The binder covered a patch on a phage Gp36 family protein from Luteibacter, where an exposed loop lay beside a helix. The surface mixed aromatic and aliphatic side chains with charged ones and with backbone groups available for hydrogen bonding.

The target sequence, which may be one domain of the protein: MQITAAQLVTRFGAEEIAAIAVPKWLDPLTPDQMSAAANGDDLSQWADAAKLSAQSALSRIETVSGRAATELAYYLRFRAPTADAPVWLPDDTLELARYHLYDAAGNADSTVRLRYQDVIKRLKALMDEDAANGVSEGDKGGAPVVISNPRVFSRNTLRRW

The starting design, a 63-residue minibinder: HESLEELAIEAAKGLSDEERYEFIKSMNEAAEAMKENGFSKEEVEKFLKKVLRSFIRRRARRQ

A model of the two together, with the target as the first chain:
């Protein structure tokens, strides 16, 4: 899945995204400037400080979008290629990227963190369900190793770790 | 009056360790981009000092 700056701005608003995507040591962007940058407008005529802020914000967004995509790939690894995406997945994908922006800004509060945790729980439940349903596809090989061993780990087993 | 290094040190005081890494990388990348576009060393320093003074001033206003 590819997450874009335009999607984040549309979902959460330019003011919020500018506040967490522009590094604090650079001049702030106005909401209109953030939207223009996110939409790929030509910035060549902007003041140099505003261009630097916009380029830095887009770079930070690209970085956190890559982290979110890696996270998603982990949780979706058992999903059948033909399976329909859950209707909630696009919104949750954007929530992952937003959390990583707040985390990168050093600014994640409890509300943002709780929403992130809810997204992760939903993704984990999907992954666990896909793994269980994938038993019929186990003959294809290449599946990640998933060990479900209730009461396999005793005191002696844990000492081997 | 102040050197770029002195302004960078002052700017970094308000940043976490993770932020300081990104800050230094950001300043170096901006300087390199300006040099690639034909700006002199003096022009690069003047621009970056302006950016850092702006940050330090904004930080002081919030307090």

The target's loop ran from Pro23 to Pro28 and included Lys24, Trp25, Leu26 and Asp27, while the helix presented Asp48, Ala49, Leu52, Gln55, Ser56 and Arg60. The binder faced them mainly with its second and third helices. All structures and changes in binding described here came from calculation, and none from experiment. Each variant was built on the best design so far, called the current lead, and compared with it.

## Variant 1: E19D

With E19D, predicted affinity was lower. Glu19, on the binder's second helix, formed a salt bridge with the target's Lys24, and Asp19 kept it, so the contacts alone did not explain the loss. Aspartate is one methylene shorter and less suited to a helix, and either property may have made the same pairing more costly. The starting design remained the current lead.

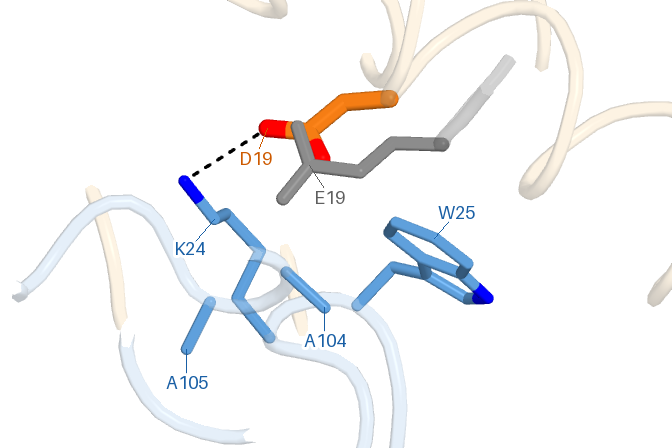
E19D beside target Lys24, Trp25, Ala104 and Ala105, with the old side chain in gray, the new one in orange and target residues in blue. The close-ups each come from a single predicted structure, whose polar contacts are dashed; the description keeps to bonds found in a majority of the models.

## Variant 2: F23Y+F39I

F23Y+F39I was strongly disfavored by the calculation. The binder's Phe23, on the second helix, had packed against the target's Trp25, whereas Phe39 sat in a binder loop without lasting target contact. The variant could not be placed reliably on the target. Tyrosine's hydroxyl may have been buried without a partner, or isoleucine may have disturbed the binder's own packing, but the paired test could not separate these possibilities.

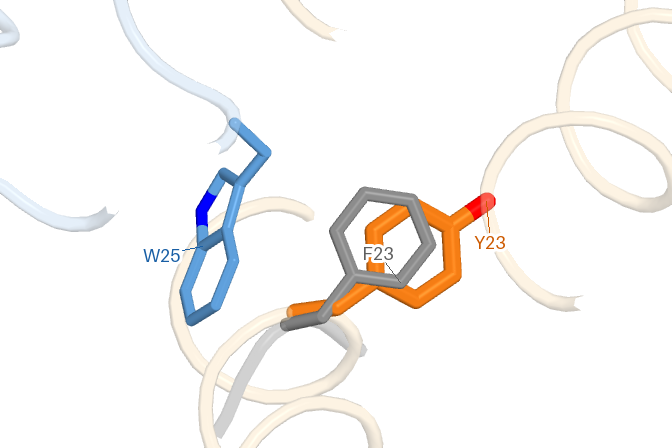
F23Y near target Trp25, with the variant overlaid on the earlier design's pose.

## Variant 3: L15G

L15G made the modelled interaction much weaker. Leu15, in the loop before the binder's second helix, had rested on the target's Lys24 and Trp25, and without it the binding arrangement became uncertain. Glycine offers no side chain to cover these residues and also loosens the backbone, so the cost may have involved both the interface and the binder's fold.

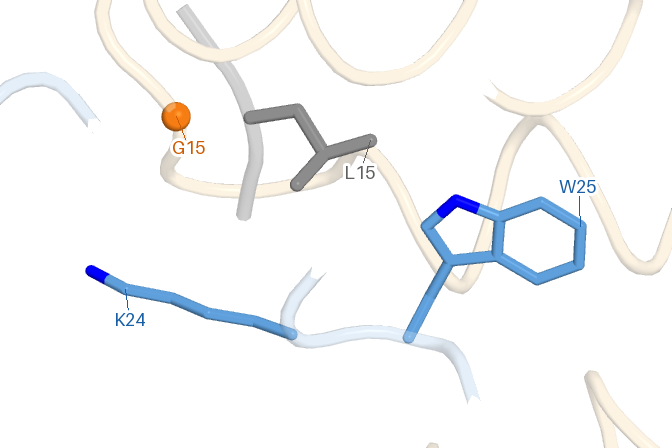
L15G with target Lys24 and Trp25.

## Variant 4: S26A+V51T

The pair S26A+V51T was predicted to be highly deleterious. On the binder's second helix, Ser26 had both hydrogen-bonded to and packed against the target's Trp25. Val51, on the third helix, only grazed target Trp25 and Leu26. No dependable complex emerged for the variant. Alanine lacks serine's hydroxyl, and threonine puts a hydroxyl where valine has a methyl, so a lost hydrogen bond and misplaced polarity were both possible causes.

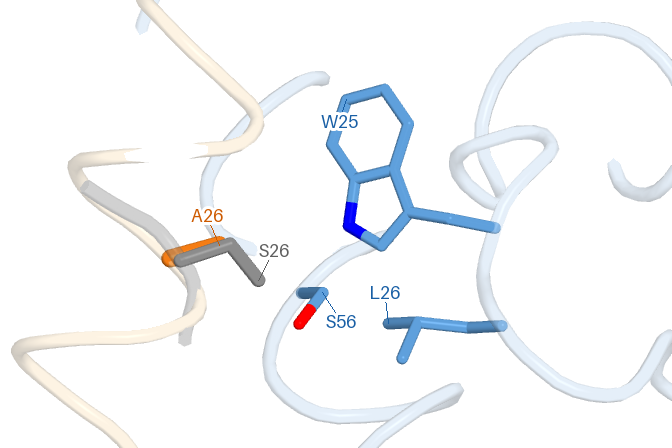
S26A with target Trp25, Leu26 and Ser56.

## Variant 5: A30L

A30L brought a large fall in predicted affinity. The binder's Ala30, on the second helix, had lain against Leu52 of the target helix, and the leucine variant had no well-defined position on the target. Although two leucines are chemically compatible, an alanine in direct contact often marks a tight gap. The larger side chain probably held the surfaces apart.

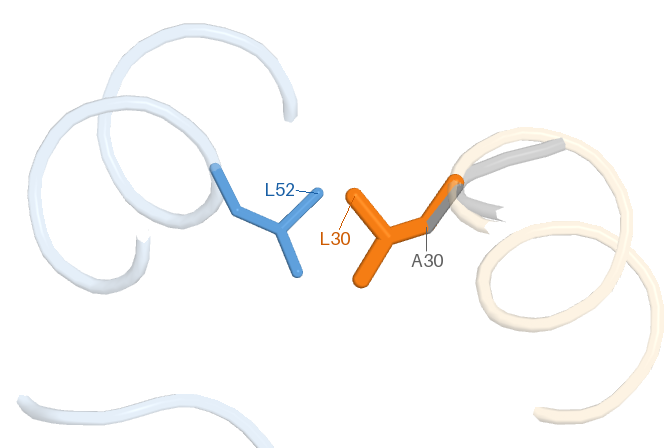
A30L near target Leu52, with the variant superimposed on the earlier design's pose.

## Variant 6: S54L

After S54L, the modelled interaction was far weaker. Ser54, on the binder's third helix, had made a hydrogen bond to the target's Asp27, and the model could not settle on a placement for the variant. Leucine has nothing to donate to a carboxylate and would shield it from water, which plausibly made it a poor neighbor for Asp27.

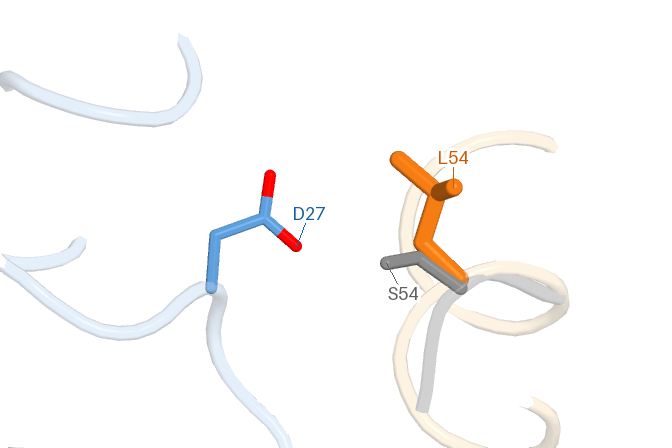
S54L near target Asp27, with the variant laid over the earlier design's pose.

## Variant 7: R58N

R58N was heavily disfavored by the calculation. From the binder's third helix, Arg58 had hydrogen-bonded to the backbone of target Lys24 and Leu26, formed a salt bridge with Asp27 and packed against Pro28. The variant's binding geometry was uncertain. Asparagine can donate hydrogen bonds, but it is short and neutral, and it probably could not replace a long, charged side chain that engaged so much of the loop at once.

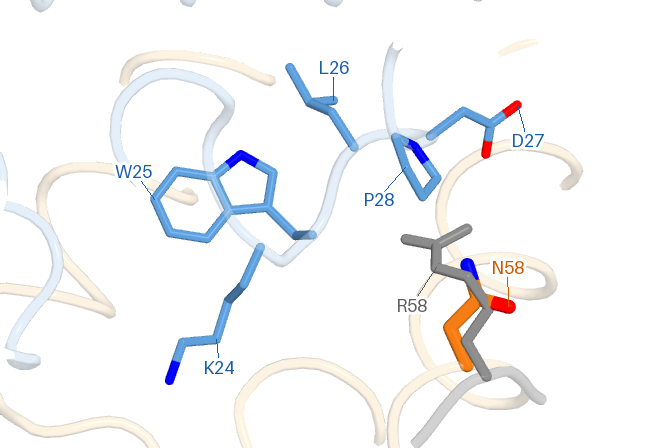
R58N with the target loop from Lys24 to Pro28, the variant overlaid on the earlier design's pose.

## Variant 8: S54R

S54R raised predicted affinity. Where the binder's Ser54 had offered the target's Asp27 a hydrogen bond, Arg54 formed a salt bridge and packed against it. Nearby, binder Val51 came to rest on target Leu26. Since arginine is larger than leucine, bulk alone was unlikely to explain the S54L result. The position seemed instead to need a polar partner for the carboxylate, preferably a positive one. This variant became the current lead.

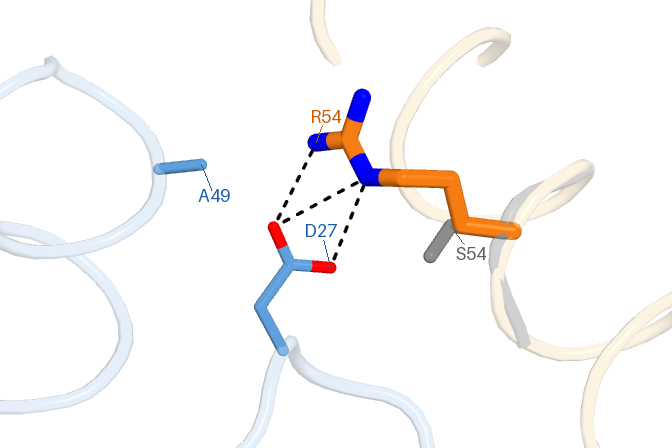
S54R with target Asp27 and Ala49.

## Variant 9: E22D+A33I

E22D+A33I was predicted to be beneficial. Both positions lay on the binder's second helix. Asp22 kept the salt bridge that Glu22 had made with the target's Arg60 but gave up its packing against Trp25. Ala33 had made no lasting contact, whereas Ile33 reached Leu52, Gln55 and Ser56 on the target helix.

Contacts shifted elsewhere too. Binder Met27 and Ala30 gained packing on target Trp25, and binder Ser26 exchanged its packing on Trp25 for packing on Pro23. The target's Lys24 lost its contact with binder Leu15 and its salt bridge with Glu19. The surface newly covered by isoleucine was a plausible source of the gain, although neither mutation was tested alone. Both were carried forward with S54R in the current lead.

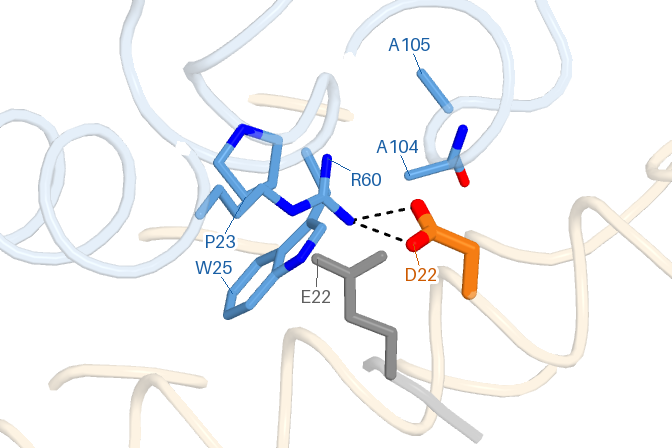
E22D with target Pro23, Trp25, Arg60, Ala104 and Ala105.

## Variant 10: V51F

With V51F, predicted affinity dropped sharply. In the current lead, the binder's Val51 packed against target Trp25 and Leu26, and the phenylalanine variant yielded no trustworthy complex. A rigid aromatic ring needs considerably more room than valine, so it likely crowded the target loop. The mutation was not kept.

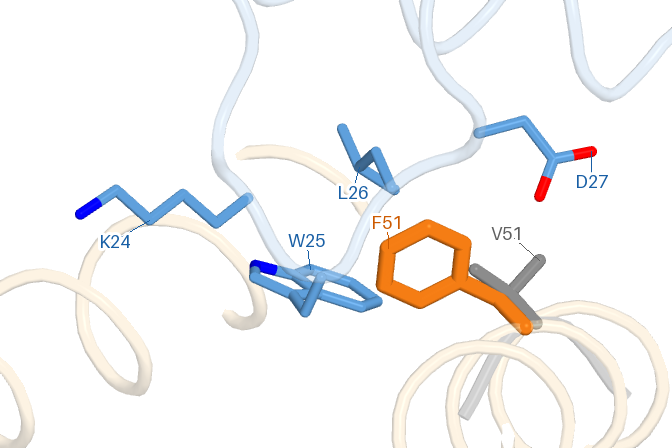
V51F near target Lys24, Trp25, Leu26 and Asp27, with the variant superimposed on the earlier design's pose.

## Variant 11: R20K

R20K was predicted to be neutral. Position 20 lay on the binder's second helix, and neither arginine nor lysine there made persistent contact with the target. An exchange that preserved the charge away from the interface had little to alter, and the current lead kept Arg20.

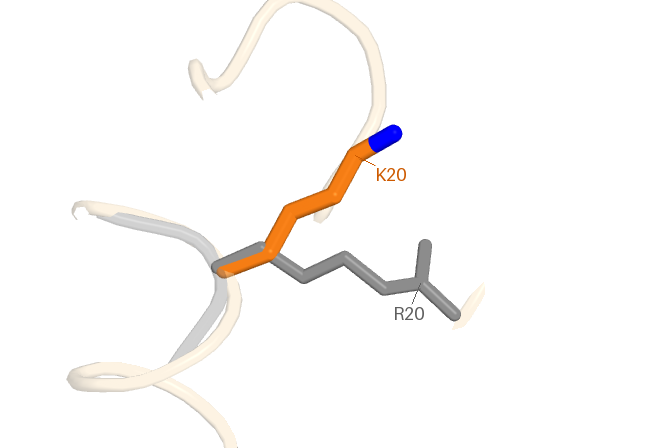
R20K, with no target residue close enough to be drawn.

## Variant 12: E18R

E18R left predicted affinity about the same. Glu18, near the start of the binder's second helix, had no stable partner on the target. Arg18 reached the target's Asp103, forming a salt bridge, hydrogen-bonding to its backbone and packing against it. These additions brought no clear benefit, perhaps because charged groups at the edge of an interface are already well served by water, and fixing a flexible arginine in place has a cost. Glu18 was retained.

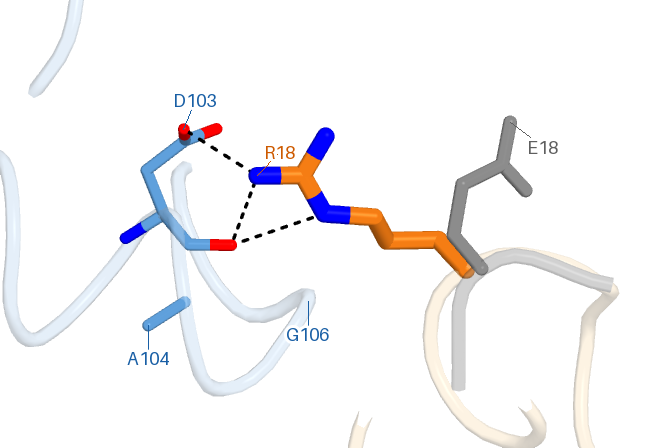
E18R with target Asp103, Ala104 and Gly106.

## Variant 13: K13R+M27L

K13R+M27L made no appreciable difference to the modelled interaction. Position 13, in a binder loop, stayed clear of the target as either lysine or arginine. On the second helix, Leu27 packed against target Trp25 as Met27 had. One medium-sized nonpolar side chain apparently served as well as the other, and the current lead was unchanged.

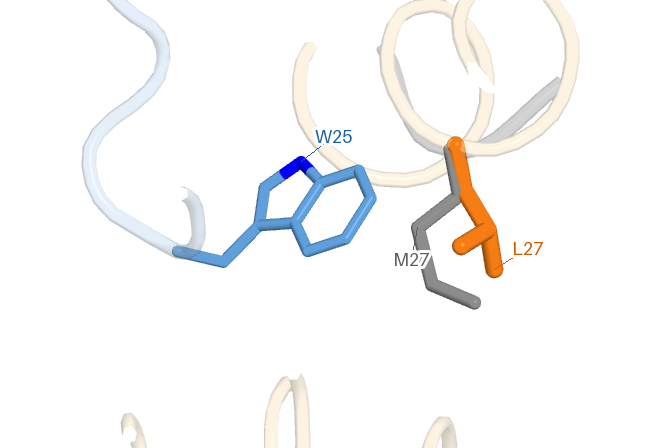
M27L with target Trp25.

## Variant 14: M27L+V51A

M27L+V51A was neither favored nor disfavored by the calculation. The binder's Leu27 again lay against target Trp25. Ala51 also touched Trp25 but lost valine's contact with target Leu26. Set beside V51F, this suggested that position 51 tolerated losing volume much better than gaining it, and that its Leu26 contact was dispensable. Neither mutation was carried forward.

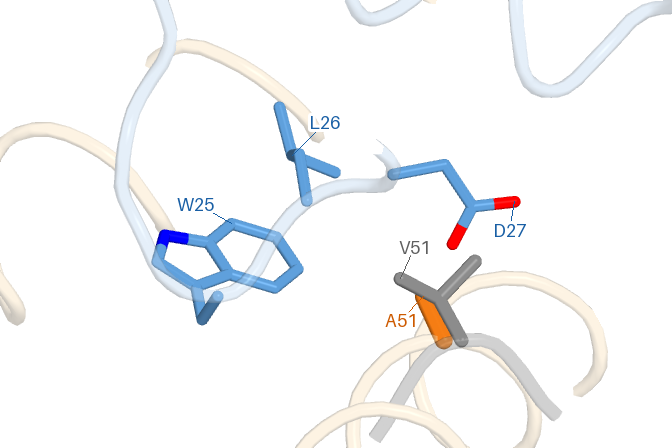
V51A with target Trp25, Leu26 and Asp27.

## Variant 15: F39L+F55Q

For F39L+F55Q, the modelled interaction became much weaker. The binder's loop residue Phe39 had only brushed target Asp48, whereas Phe55, on the third helix, had packed against target Lys24 and Trp25. The variant could not be positioned with confidence. Replacing an aromatic face with a polar amide beside the tryptophan was the more direct explanation. However, both variants that altered Phe39 fared badly, so a role for that residue in the binder's fold remained possible.

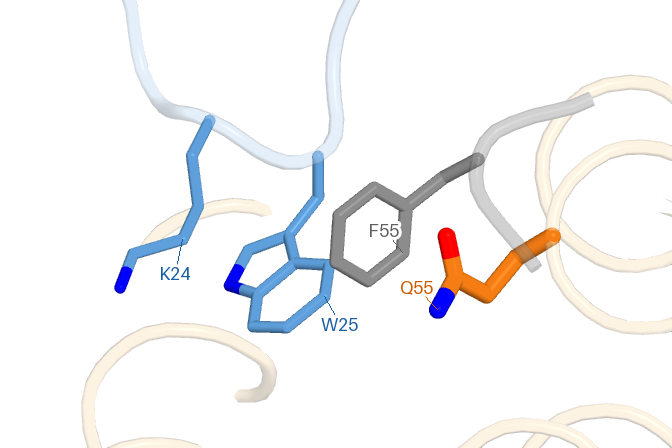
F55Q with target Lys24 and Trp25.

## Variant 16: V51W+L52V

V51W+L52V was predicted to be severely deleterious. On the binder's third helix, Val51 had packed against target Trp25 and Leu26, and the binder's own Leu52 against Trp25. No reliable binding arrangement was found. Tryptophan at position 51 probably caused crowding, as inferred for phenylalanine, although the shorter valine at position 52 may also have left Trp25 less well covered.

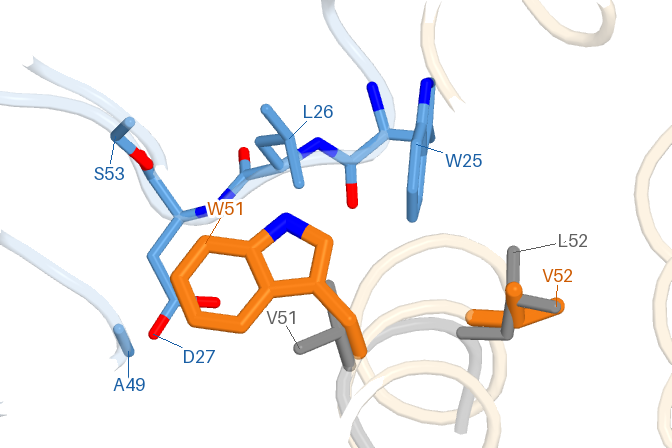
V51W+L52V near target Trp25, Leu26, Asp27, Ala49 and Ser53, with the variant laid over the earlier design's pose.

## Variant 17: F47Q+V51N

With F47Q+V51N, predicted affinity was essentially unchanged. Phe47, on the binder's third helix, had packed against target Asp48, Ala49 and Leu52, which Gln47 only skimmed. Asn51 kept valine's contacts with target Trp25 and Leu26.

Unless the two effects cancelled, the ring at position 47 contributed less than its contacts implied, and position 51 could accept a compact polar residue. That shifted suspicion in Variant 4 toward S26A, though without settling the matter, since that variant was built on an earlier lead. The current lead stayed as it was.

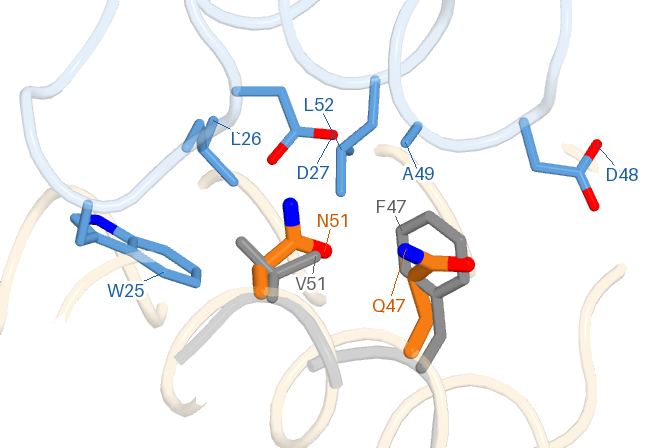
F47Q+V51N with target Trp25, Leu26, Asp27, Asp48, Ala49 and Leu52, the previous binder overlaid on the new pose.

## Variant 18: E19Y+M27S

E19Y+M27S lowered predicted affinity. In the current lead, the binder's Glu19 made only glancing contact with target Ala105 and Gly106, while Tyr19 packed against Lys24 and hydrogen-bonded to Asn107. Ser27 still touched target Trp25, so the contacts gave no clear reason for the decline. Serine offers much less nonpolar surface than methionine or leucine, which may have outweighed anything tyrosine added, but losing the charge at position 19 could also have mattered. Neither mutation was kept.

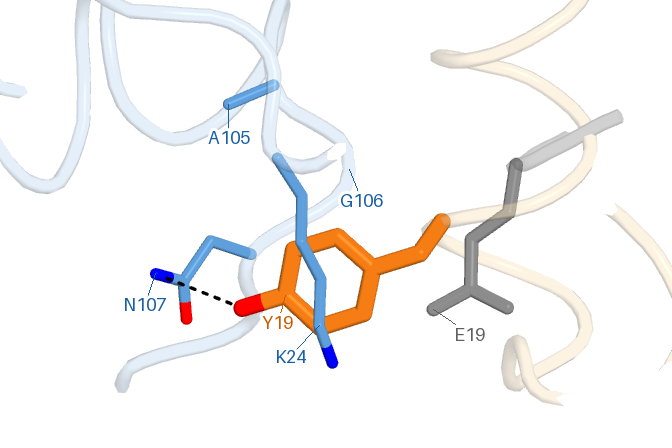
E19Y with target Lys24, Ala105, Gly106 and Asn107.

## What the predictions favored

The best design was Variant 9, carrying E22D+A33I+S54R. Its predicted affinity was far higher than that of the starting design, and its interface was modelled with confidence.

Its sequence: HESLEELAIEAAKGLSDEERYDFIKSMNEAAEIMKENGFSKEEVEKFLKKVLRRFIRRRARRQ

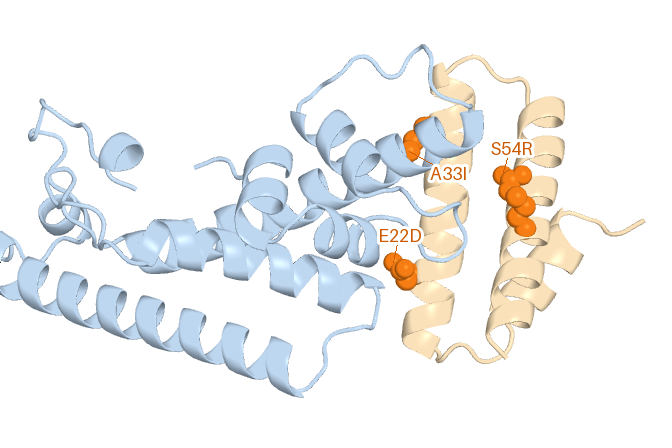
The final complex, with the target in pale blue, the binder in pale orange and the side chains that differ from the start as orange spheres.

The predictions favored a largely nonpolar enclosure for the target's Trp25, built from binder Phe23, Met27, Ala30, Leu48, Val51, Leu52 and Phe55, with a hydrogen bond from Ser26. Position 27 accepted leucine as well as methionine. Variants that changed Phe23, Ser26, Leu52 or Phe55 were strongly disfavored, although each carried a second mutation.

Around that center, the calculation favored complementary charges. Binder Arg54 and Arg58 paired with target Asp27, Arg58 also held the loop backbone, and an acidic residue at binder position 22 met target Arg60. Along the target helix, binder Ile33, Met34 and Phe47 packed against Leu52, and Asn37 hydrogen-bonded to Gln55. Of these, Phe47 appeared replaceable, while Met34 and Asn37 were never varied.

The predictions argued against leucine at binder position 30, large aromatic residues at 51, leucine at 54, and, at least in the starting design, glycine at 15 or asparagine at 58. Extra contacts at the rim brought no clear reward. Overall, they favored a binder that fitted closely around Trp25, met Asp27 with positive charge and covered the neighboring helix without crowding it.